Researcher: The target is a DUF3887 domain-containing protein from Thalassotea, possibly a single domain of it. The site lies mostly on beta strands, with a few loop residues, and the binder is a nanobody.

Target sequence: MLKRIFVLLPLILSSPFTFAEENEVSGSVVDIPLTNDAKVFSRYDDDFPAILTFFSQLSEAEIKSFYDEQLGAPVSSETVYGRLELKYSQDNKSFRVIIDSLQENHREVDVLVSE

Starting nanobody: QVQLVESGGGLVQAGGSLRLSCAASGRTLGKYLMGWFRQAQGKEREFVATIRWSDGSTYYTNSVKGRFTISRDDATNTVYLQMNSLKPEDTAIYYCAAAVVVGSRDYEEEDRYDYWGQGTQVTVSS

Co-folded model of the target and the binder:
Amino acid sequence: MLKRIFVLLPLILSSPFTFAEENEVSGSVVDIPLTNDAKVFSRYDDDFPAILTFFSQLSEAEIKSFYDEQLGAPVSSETVYGRLELKYSQDNKSFRVIIDSLQENHREVDVLVSE
Amino acid sequence: QVQLVESGGGLVQAGGSLRLSCAASGRTLGKYLMGWFRQAQGKEREFVATIRWSDGSTYYTNSVKGRFTISRDDATNTVYLQMNSLKPEDTAIYYCAAAVVVGSRDYEEEDRYDYWGQGTQVTVSS
């Protein structure tokens, strides 16, 4: 008869090791890719539609290439009100990436995600 | 999604006042522009006013500046349009609208607004 089953107490500390804190950002509904140099200005991603705004010193073409690589070929690419708007479809979500190049050496990038 | 319900429309004499209300349901509003458009019979819908929820910044079309005031109430998730010194040319269906804020983009472009109410009629008689 083996009675090592009483290795009991572990349960006492069961609560703290919440695997939930392991790798999950519990407040965000989507992971929005950011360029390596991104300086996040604002983030509202706790429900859909989600929006993230950041600044980058990368060129418009470099930012486009980054999102093409992350999200696949865009569904559309057009200039609207002087800004490049890229639309992607991934995982049943719509990504709109809007790149504003009005300032020298700085681009404002808005990423809007809808289900 | 965001649902918007307008109220407060009606018939008023020129020079009078009305206050429109727009209740927004079910959300954290910090990421939204919320505002008003109007459409007179036979004309395209036009921008009236908008407010950025996060900081209360306001924007108005020129023809209403000084007469209309947009405001918000965080406690009730409600946007108001106080319309004073009303003129017959203010007669229109007024629509509440909401958009996720996207940078410094033009807030007067209706195709940027993703959520719309059903509209409320304002009629200004001479």
């Amino acid at each position: 008869m083996l009675k090592r089953i009483f290795v009991l107490l572990p349960l006492i500390l069961s609560s703290p090791f919440t695997f939930a804190e392991e790798n999950e950002v519990s407040g965000s509904v989507v992971d929005i890719p950011l360029t390596n140099d991104a300086k996040v200005f604002s983030r509202y991603d706790d429900d859909f539609p989600a929006i993230l705004t950041f600044f980058s010193q990368l060129s418009e073409a470099e930012i486009k290439s980054f999102y093409d690589e992350q999200l696949g070929a865009p569904v559309s690419s057009e200039t609207v009100y002087g800004r490049l708007e890229l639309k992607y479809s991934q995982d049943n979500k719509s990504f709109r990436v809007i790149i504003d190049s009005l300032q020298e050496n700085h681009r404002e990038v808005d990423v809007l995600v809808s289900e | 999604q965001v649902q918007l319900v307008e109220s407060g429309g009606g018939l008023v004499q020129a020079g009078g006042s009305l206050r429109l209300s727009c209740a927004a349901s079910g959300r954290t509003l910090g990421k939204y522009l919320m505002g008003w458009f109007r459409q007179a019979q036979g004309k395209e819908r036009e921008f009236v006013a908008t407010i950025r929820w996060s900081d209360g910044s306001t924007y108005y079309t020129n023809s209403v500046k000084g007469r209309f005031t947009i405001s918000r109430d965080d406690a009730t998730n409600t946007v108001y349009l106080q319309m004073n010194s009303l003129k017959p040319e203010d007669t229109a269906i007024y629509y509440c609208a909401a958009a996720v804020v996207v940078g410094s983009r033009d807030y007067e472009e209706e195709d940027r607004y993703d959520y719309w109410g059903q509209g409320t009629q304002v009629t200004v008689s001479s």

Modeller: The complexes are computed, so every structure and binding outcome is a prediction rather than a measurement. Numbering runs sequentially along each chain, not by an antibody scheme. Each candidate is made from the best design so far, the template.

Researcher: Assuming Val102Asn + Glu109Asp were built, both in the binder's CDR3 loop, would it beat the starting design?

Modeller: The start has no reliable pose, so its contacts are unknown. The candidate would probably fall short and is not kept. It adds polarity at 102 and shortens the acid at 109, but it has no reliable pose either, so contacts cannot explain the result.

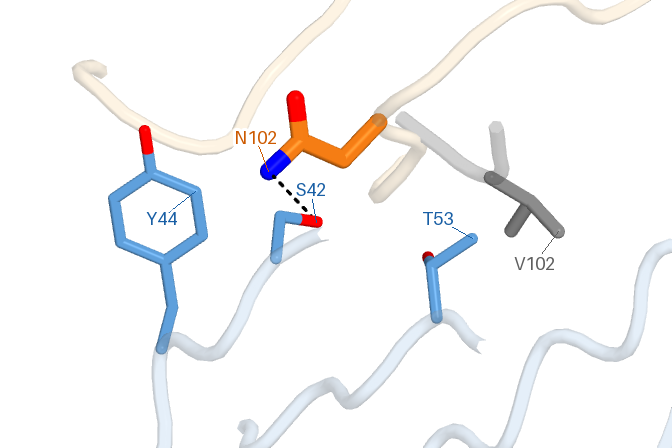
Val102Asn, with the old side chain in gray, the new in orange, and target Ser42, Tyr44 and Thr53 in blue. Throughout, dashed lines are the polar contacts of just the one model drawn; only those that persist from model to model count as bonds in the text.

Researcher: Would Gly103His + Glu109Pro, in CDR3 of that same unplaced template, be a step backward?

Modeller: No, a predicted step forward, and it becomes the template. A pose emerges in which His103 rests against target Glu108 and hydrogen-bonds to it, while Pro109 lies against target Tyr81. Proline may stiffen the loop and removes a charge near an acidic surface, but neither edit can be credited separately.

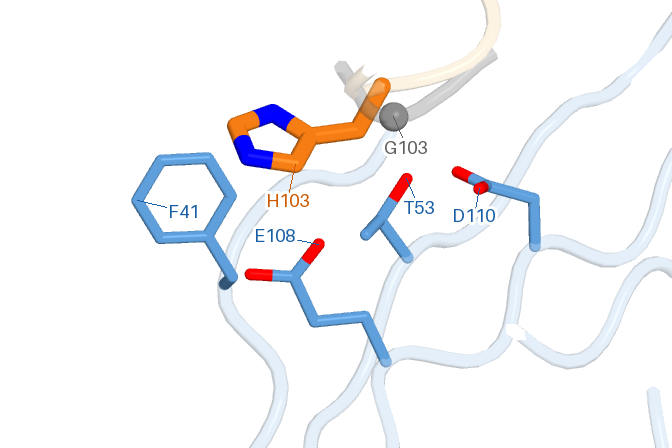
Gly103His beside target Phe41, Thr53, Glu108 and Asp110.

Researcher: Tyr32 in CDR1 grazes target Pro49, and Asp114 in CDR3 forms a salt bridge with target Arg96. Before I order Tyr32Ser + Asp114Ala, does it hurt binding?

Modeller: Yes, predicted binding suffers, and the template stays. The candidate cannot be placed with confidence. Alanine cannot pair with the target's arginine, a plausible cause, though losing the tyrosine ring may also matter.

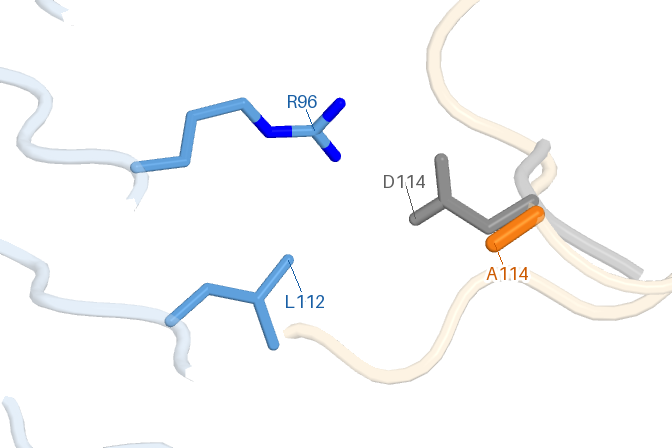
Asp114Ala overlaid on the template's pose, with target Arg96 and Leu112.

Researcher: Gly30 in CDR1 only brushes target Tyr44, and Asp111 in CDR3 has no lasting contact. Tell me what Gly30Ile + Asp111His does to affinity.

Modeller: It raises predicted affinity greatly, and both edits carry forward. Ile30 packs against target Tyr44, while His111 meets target Val80, Tyr81 and Glu85, hydrogen-bonding to the last. Binder Arg27 gains a hydrogen bond to the target's Phe48 backbone, binder Val102 shifts from target Ile98 and Asp110 to Ser42 and Tyr44, and binder His103 loses its hydrogen bond. Both edits add packing where there was little, so either or both could be responsible.

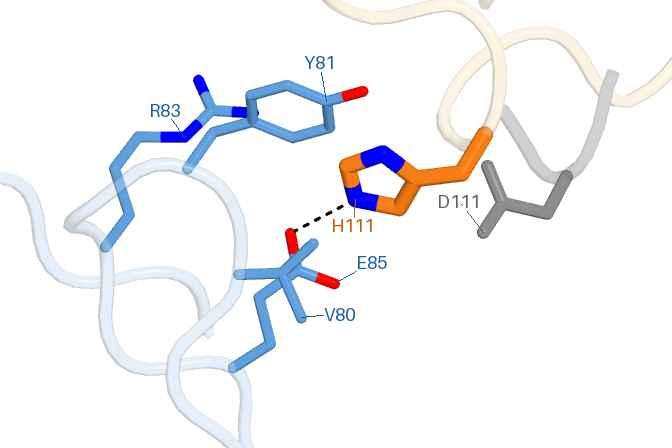
Asp111His with target Val80, Tyr81, Arg83 and Glu85.

Researcher: Ser104 in CDR3 sits against target Phe41. Would Ser104Pro likely compromise the binder's hold?

Modeller: Yes, likely severely, so the serine stays. No dependable pose remains. Proline restricts the backbone and removes both its amide hydrogen and the serine hydroxyl, which this stretch of loop probably cannot accommodate.

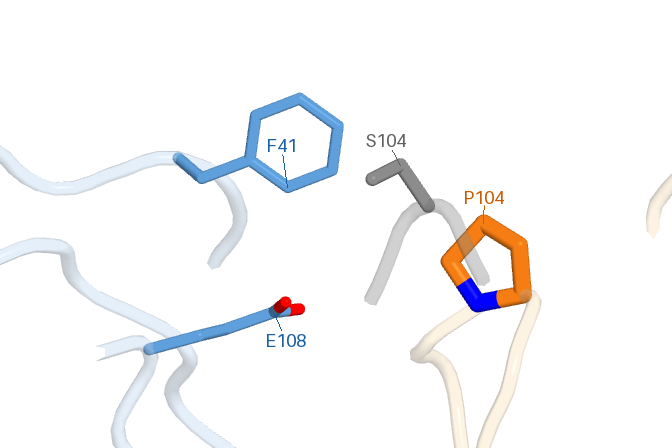
Ser104Pro beside target Phe41 and Glu108.

Researcher: In CDR3, His103 contacts target Glu108 and Asp110, while the binder's Glu110 has no steady partner. Assuming His103Gly + Glu110Ala were built, would it beat the template?

Modeller: Most likely, yes, and it takes over as template. Gly103 only skims target Phe41, Thr53 and Glu108, but its neighbours gain: the Val102 backbone hydrogen-bonds to target Ser42, and Arg105 packs against target Arg83 and Glu108. Removing the ring may let the loop settle onto the strands. Shedding the acid could contribute too.

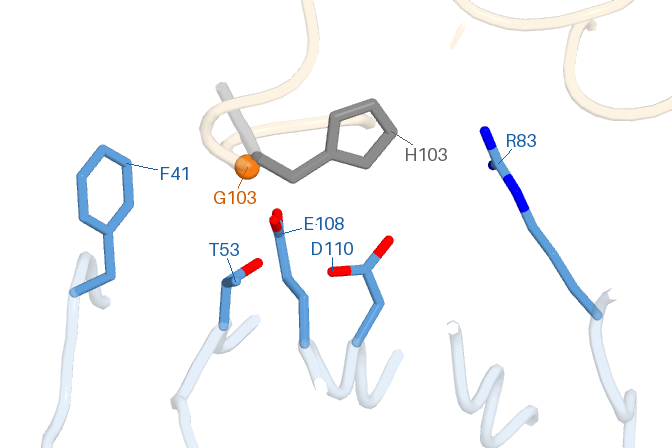
His103Gly with target Phe41, Thr53, Arg83, Glu108 and Asp110.

Researcher: Would Arg105His + Arg112Pro, both in CDR3, be a step backward?

Modeller: Arg105 has that packing plus salt bridges to target Asp100, Glu108 and Asp110. Arg112 lies on target Ile98 and pairs with Asp110. Both also sit near like charge, from target Arg83 and, for Arg112, Arg96. Predicted binding worsens sharply, and the template stands. The pose becomes uncertain, perhaps because the target's acids lose their partners, or because proline distorts the loop.

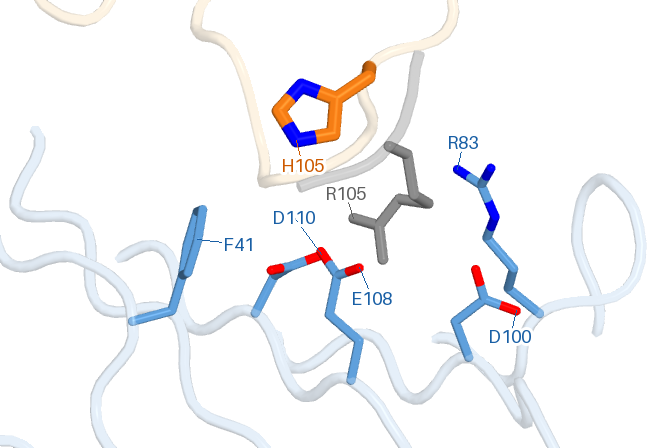
Arg105His with target Phe41, Arg83, Asp100, Glu108 and Asp110.

Researcher: Binder Gly103 has just those faint contacts with target Phe41, Thr53 and Glu108. Before I put Gly103His alone on the order sheet, does it hurt binding?

Modeller: Yes, modelled binding suffers badly, so glycine stays. Histidine rests on target Glu108, but binder Val102 loses its backbone hydrogen bond and binder Arg105 its packing. This single edit shows that glycine itself is favored here, probably because it leaves room. It also hints that the earlier gain from Gly103His + Glu109Pro comes from the proline, though that template differs.

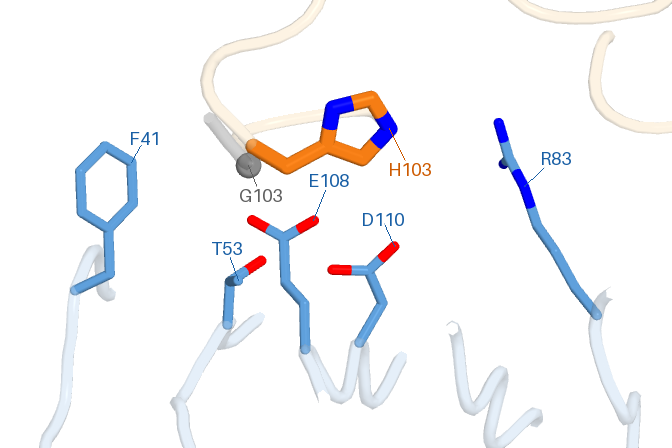
Gly103His with target Phe41, Thr53, Arg83, Glu108 and Asp110.

Researcher: Val102 in CDR3 touches target Ser42, Tyr44 and Ile51, with its backbone bonded to Ser42. Tell me what Val102Ala does to affinity.

Modeller: It raises computed affinity, giving a new template. Alanine keeps the backbone bond and still reaches target Tyr44 and Ile51, while binder Gly103 gains a backbone hydrogen bond to target Thr53. Some packing goes, between binder Lys31 and target Ile51 and between binder Arg105 and target Glu108. A smaller nonpolar side chain probably lets the loop's backbone approach the strands more closely.

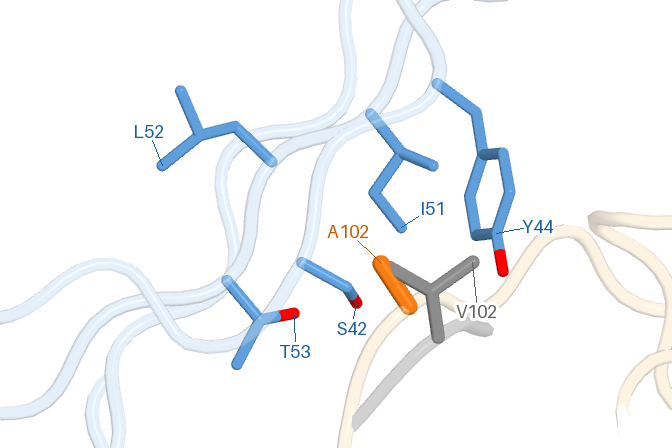
Val102Ala with target Ser42, Tyr44, Ile51, Leu52 and Thr53.

Researcher: Binder Gly103 now has that bond, and its neighbour Ser104 touches target Phe41 and hydrogen-bonds to target Glu108 through both backbone and side chain. Would Gly103Arg + Ser104Gly likely compromise the hold?

Modeller: Yes, likely by a wide margin, and neither edit is kept. Arg103 merely grazes target Phe41 and Ser42, and Gly104 grazes Phe41. Their hydrogen bonds vanish, binder Ala102 loses its Ser42 bond and Tyr44 packing, and binder Arg105 stops packing against target Arg83. Bulk at 103 may displace the loop, with the missing hydroxyl adding to the cost.

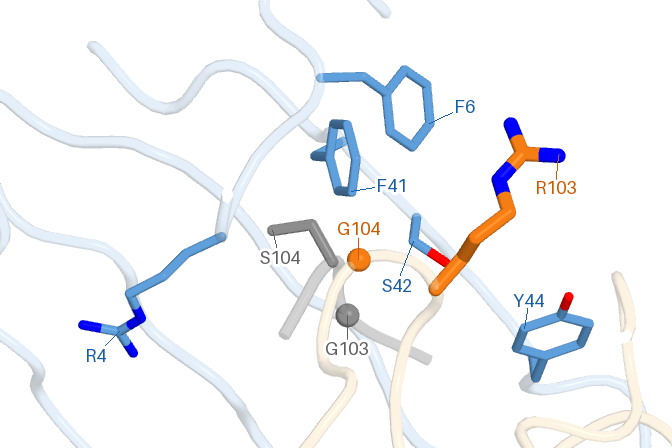
Gly103Arg + Ser104Gly, with the template overlaid on the new pose, near target Arg4, Phe6, Phe41, Ser42 and Tyr44.

Researcher: Binder Ala102 contacts target Ser42, Tyr44 and Ile51, and binder Arg105 bridges the three target acids beside Arg83. Assuming Ala102Ser + Arg105Tyr were built, would it beat the template?

Modeller: Probably not; it would fall short, leaving the template unchanged. Ser102 keeps alanine's contacts and adds hydrogen bonding to target Thr53. Tyr105 lies against target Arg83, Asp100 and Glu108 and hydrogen-bonds to Asp100, but the salt bridges are gone. The new neutral contacts may not repay the lost charge pairing.

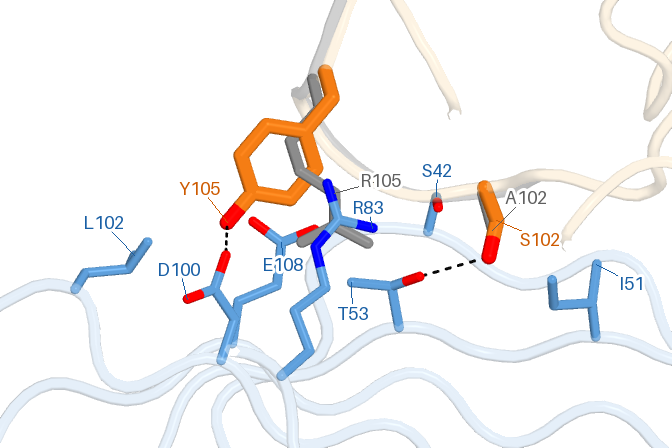
Ala102Ser + Arg105Tyr with target Ser42, Ile51, Thr53, Arg83, Asp100 and Glu108.

Researcher: Arg27 in CDR1 now just brushes target Asp47, and Tyr107 in CDR3 brushes target Arg83. Would Arg27Ile + Tyr107Lys be a step backward?

Modeller: Yes, a large one in the predictions, so it is dropped. Neither new residue holds a contact. Binder Val100 and Ala102 lose their packing against target Pro49 and Tyr44 respectively, although binder Lys31 regains target Ile51 and the binder's own Glu108 no longer sits near the like-charged target Asp110. The old residues may support loop shape, but their light contacts don't explain so large a loss.

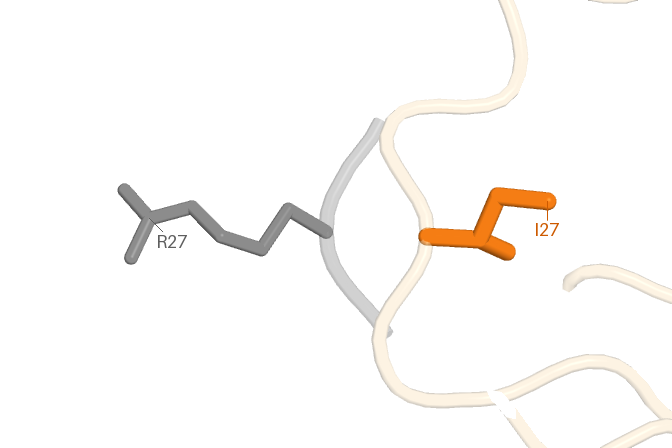
Arg27Ile, with the template overlaid on the new pose and no target residue near enough to draw.

Researcher: Arg105Tyr + Tyr107Ala replaces the CDR3 arginine that pairs with the target's acids and the tyrosine that skims target Arg83. Before I order it, does it hurt binding?

Modeller: Yes, binding is expected to suffer greatly, and the template stays. The candidate has no trustworthy pose. Lost salt bridges are a likely factor, and removing the ring at 107 may also unsettle the loop.

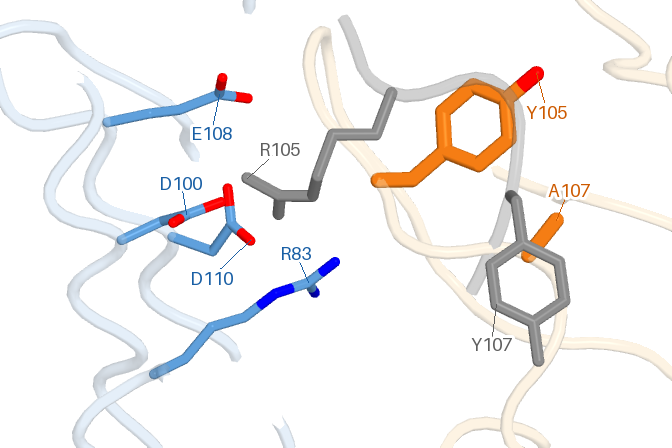
Arg105Tyr + Tyr107Ala overlaid on the template's pose, with target Arg83, Asp100, Glu108 and Asp110.

Researcher: In CDR3, Arg112 lies on target Ile98, close to the positive Arg83 and Arg96, and Tyr115 scarcely reaches target Pro49. Tell me what Arg112Leu + Tyr115Val does to affinity.

Modeller: It lowers predicted affinity steeply and is not kept. Leucine might seem to preserve packing while relieving repulsion, yet no clear pose survives. The contacts don't explain this, and either edit could be responsible.

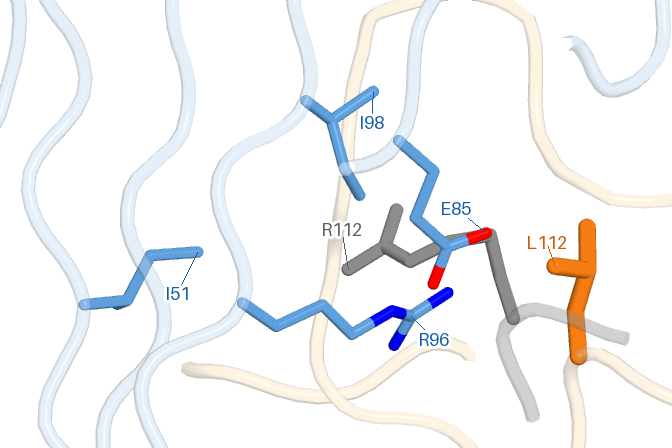
Arg112Leu with target Ile51, Glu85, Arg96 and Ile98.

Researcher: Binder Ala102 sits among target Ser42, Tyr44 and Ile51, and binder Pro109 against target Tyr81. Would Ala102Ser + Pro109Tyr likely compromise the hold?

Modeller: Yes, likely a great deal, so the template remains. The binder's placement becomes unreliable. Since Ser102 allows a pose when paired with Tyr105, losing proline's rigid, compact ring is the likelier cause, though that edit is not isolated.

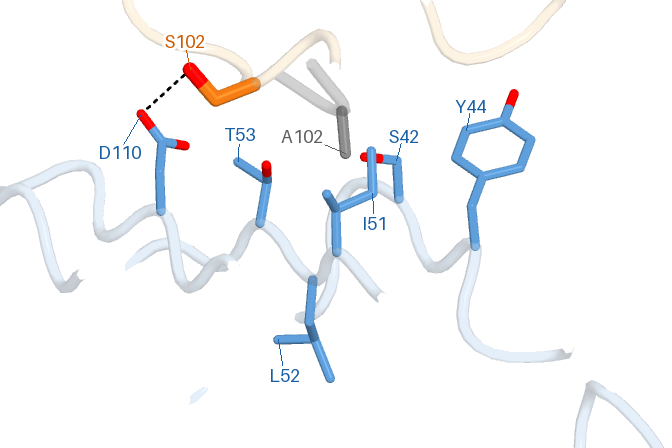
Ala102Ser with target Ser42, Tyr44, Ile51, Leu52, Thr53 and Asp110.

Researcher: Binder Ala102 has those same contacts, and binder Arg105 its salt bridges. Assuming Ala102Arg + Arg105Tyr were built, would it beat the template?

Modeller: Probably not; it would fall far short and is set aside. No convincing pose appears. Arginine is probably too large where alanine outdoes valine, and tyrosine again removes the charge facing the target's acids.

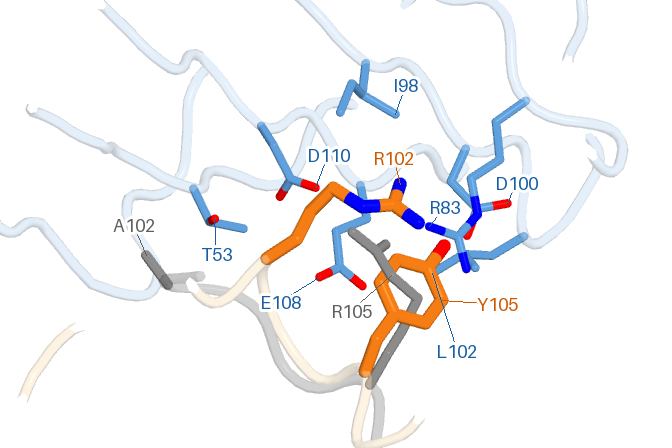
Ala102Arg + Arg105Tyr overlaid on the template's pose, with target Thr53, Arg83, Ile98, Asp100, Glu108 and Asp110.

Researcher: Which design is best overall?

Modeller: The one carrying Gly30Ile + Val102Ala + Glu109Pro + Glu110Ala + Asp111His, with the original glycine at 103. It is predicted to bind far better than the start, and its modelled interface is confident.

Final nanobody: QVQLVESGGGLVQAGGSLRLSCAASGRTLIKYLMGWFRQAQGKEREFVATIRWSDGSTYYTNSVKGRFTISRDDATNTVYLQMNSLKPEDTAIYYCAAAVVAGSRDYEPAHRYDYWGQGTQVTVSS

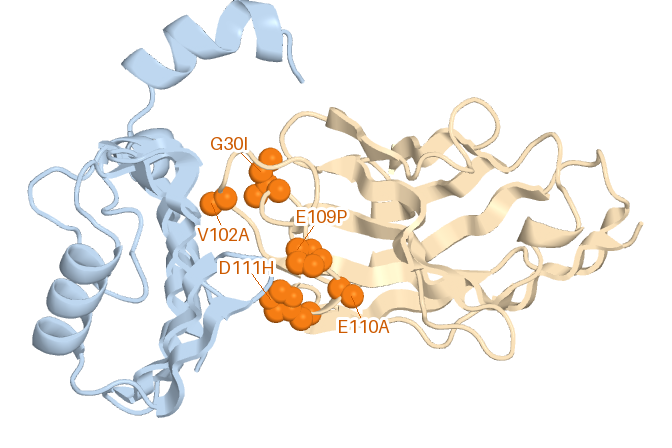
The final complex, with the target in pale blue, the binder in pale orange, and side chains that differ from the start as orange spheres.

Researcher: What does this target want from a binder?

Modeller: The predictions favor a CDR3 that lies close against the strands. Small residues, Ala102 and Gly103, make backbone hydrogen bonds to target Ser42 and Thr53. Binder Ser104 offers its backbone and hydroxyl to target Glu108, and binder Arg105 supplies positive charge to target Asp100, Glu108 and Asp110.

Further along CDR3, the favored rings of Pro109 and His111 meet target Tyr81, with the histidine also bonding to target Glu85. Binder Arg112 covers target Ile98, and the binder's acidic Glu108 and Asp114 pair with target Arg83 and Arg96 respectively. Nonpolar packing comes from binder Ile30 on target Tyr44 and binder Val100 on target Pro49, Ile51 and Leu112, while binder Lys31 pairs with target Asp47.

Single edits argue against bulk at binder positions 102 and 103 and against proline at 104. Paired edits suggest, less firmly, keeping Arg105, Pro109, Arg112 and Asp114. They also call for care with the binder's Arg27, Tyr32, Tyr107 and Tyr115: these touch the target only lightly, yet every candidate replacing one is predicted to bind less well.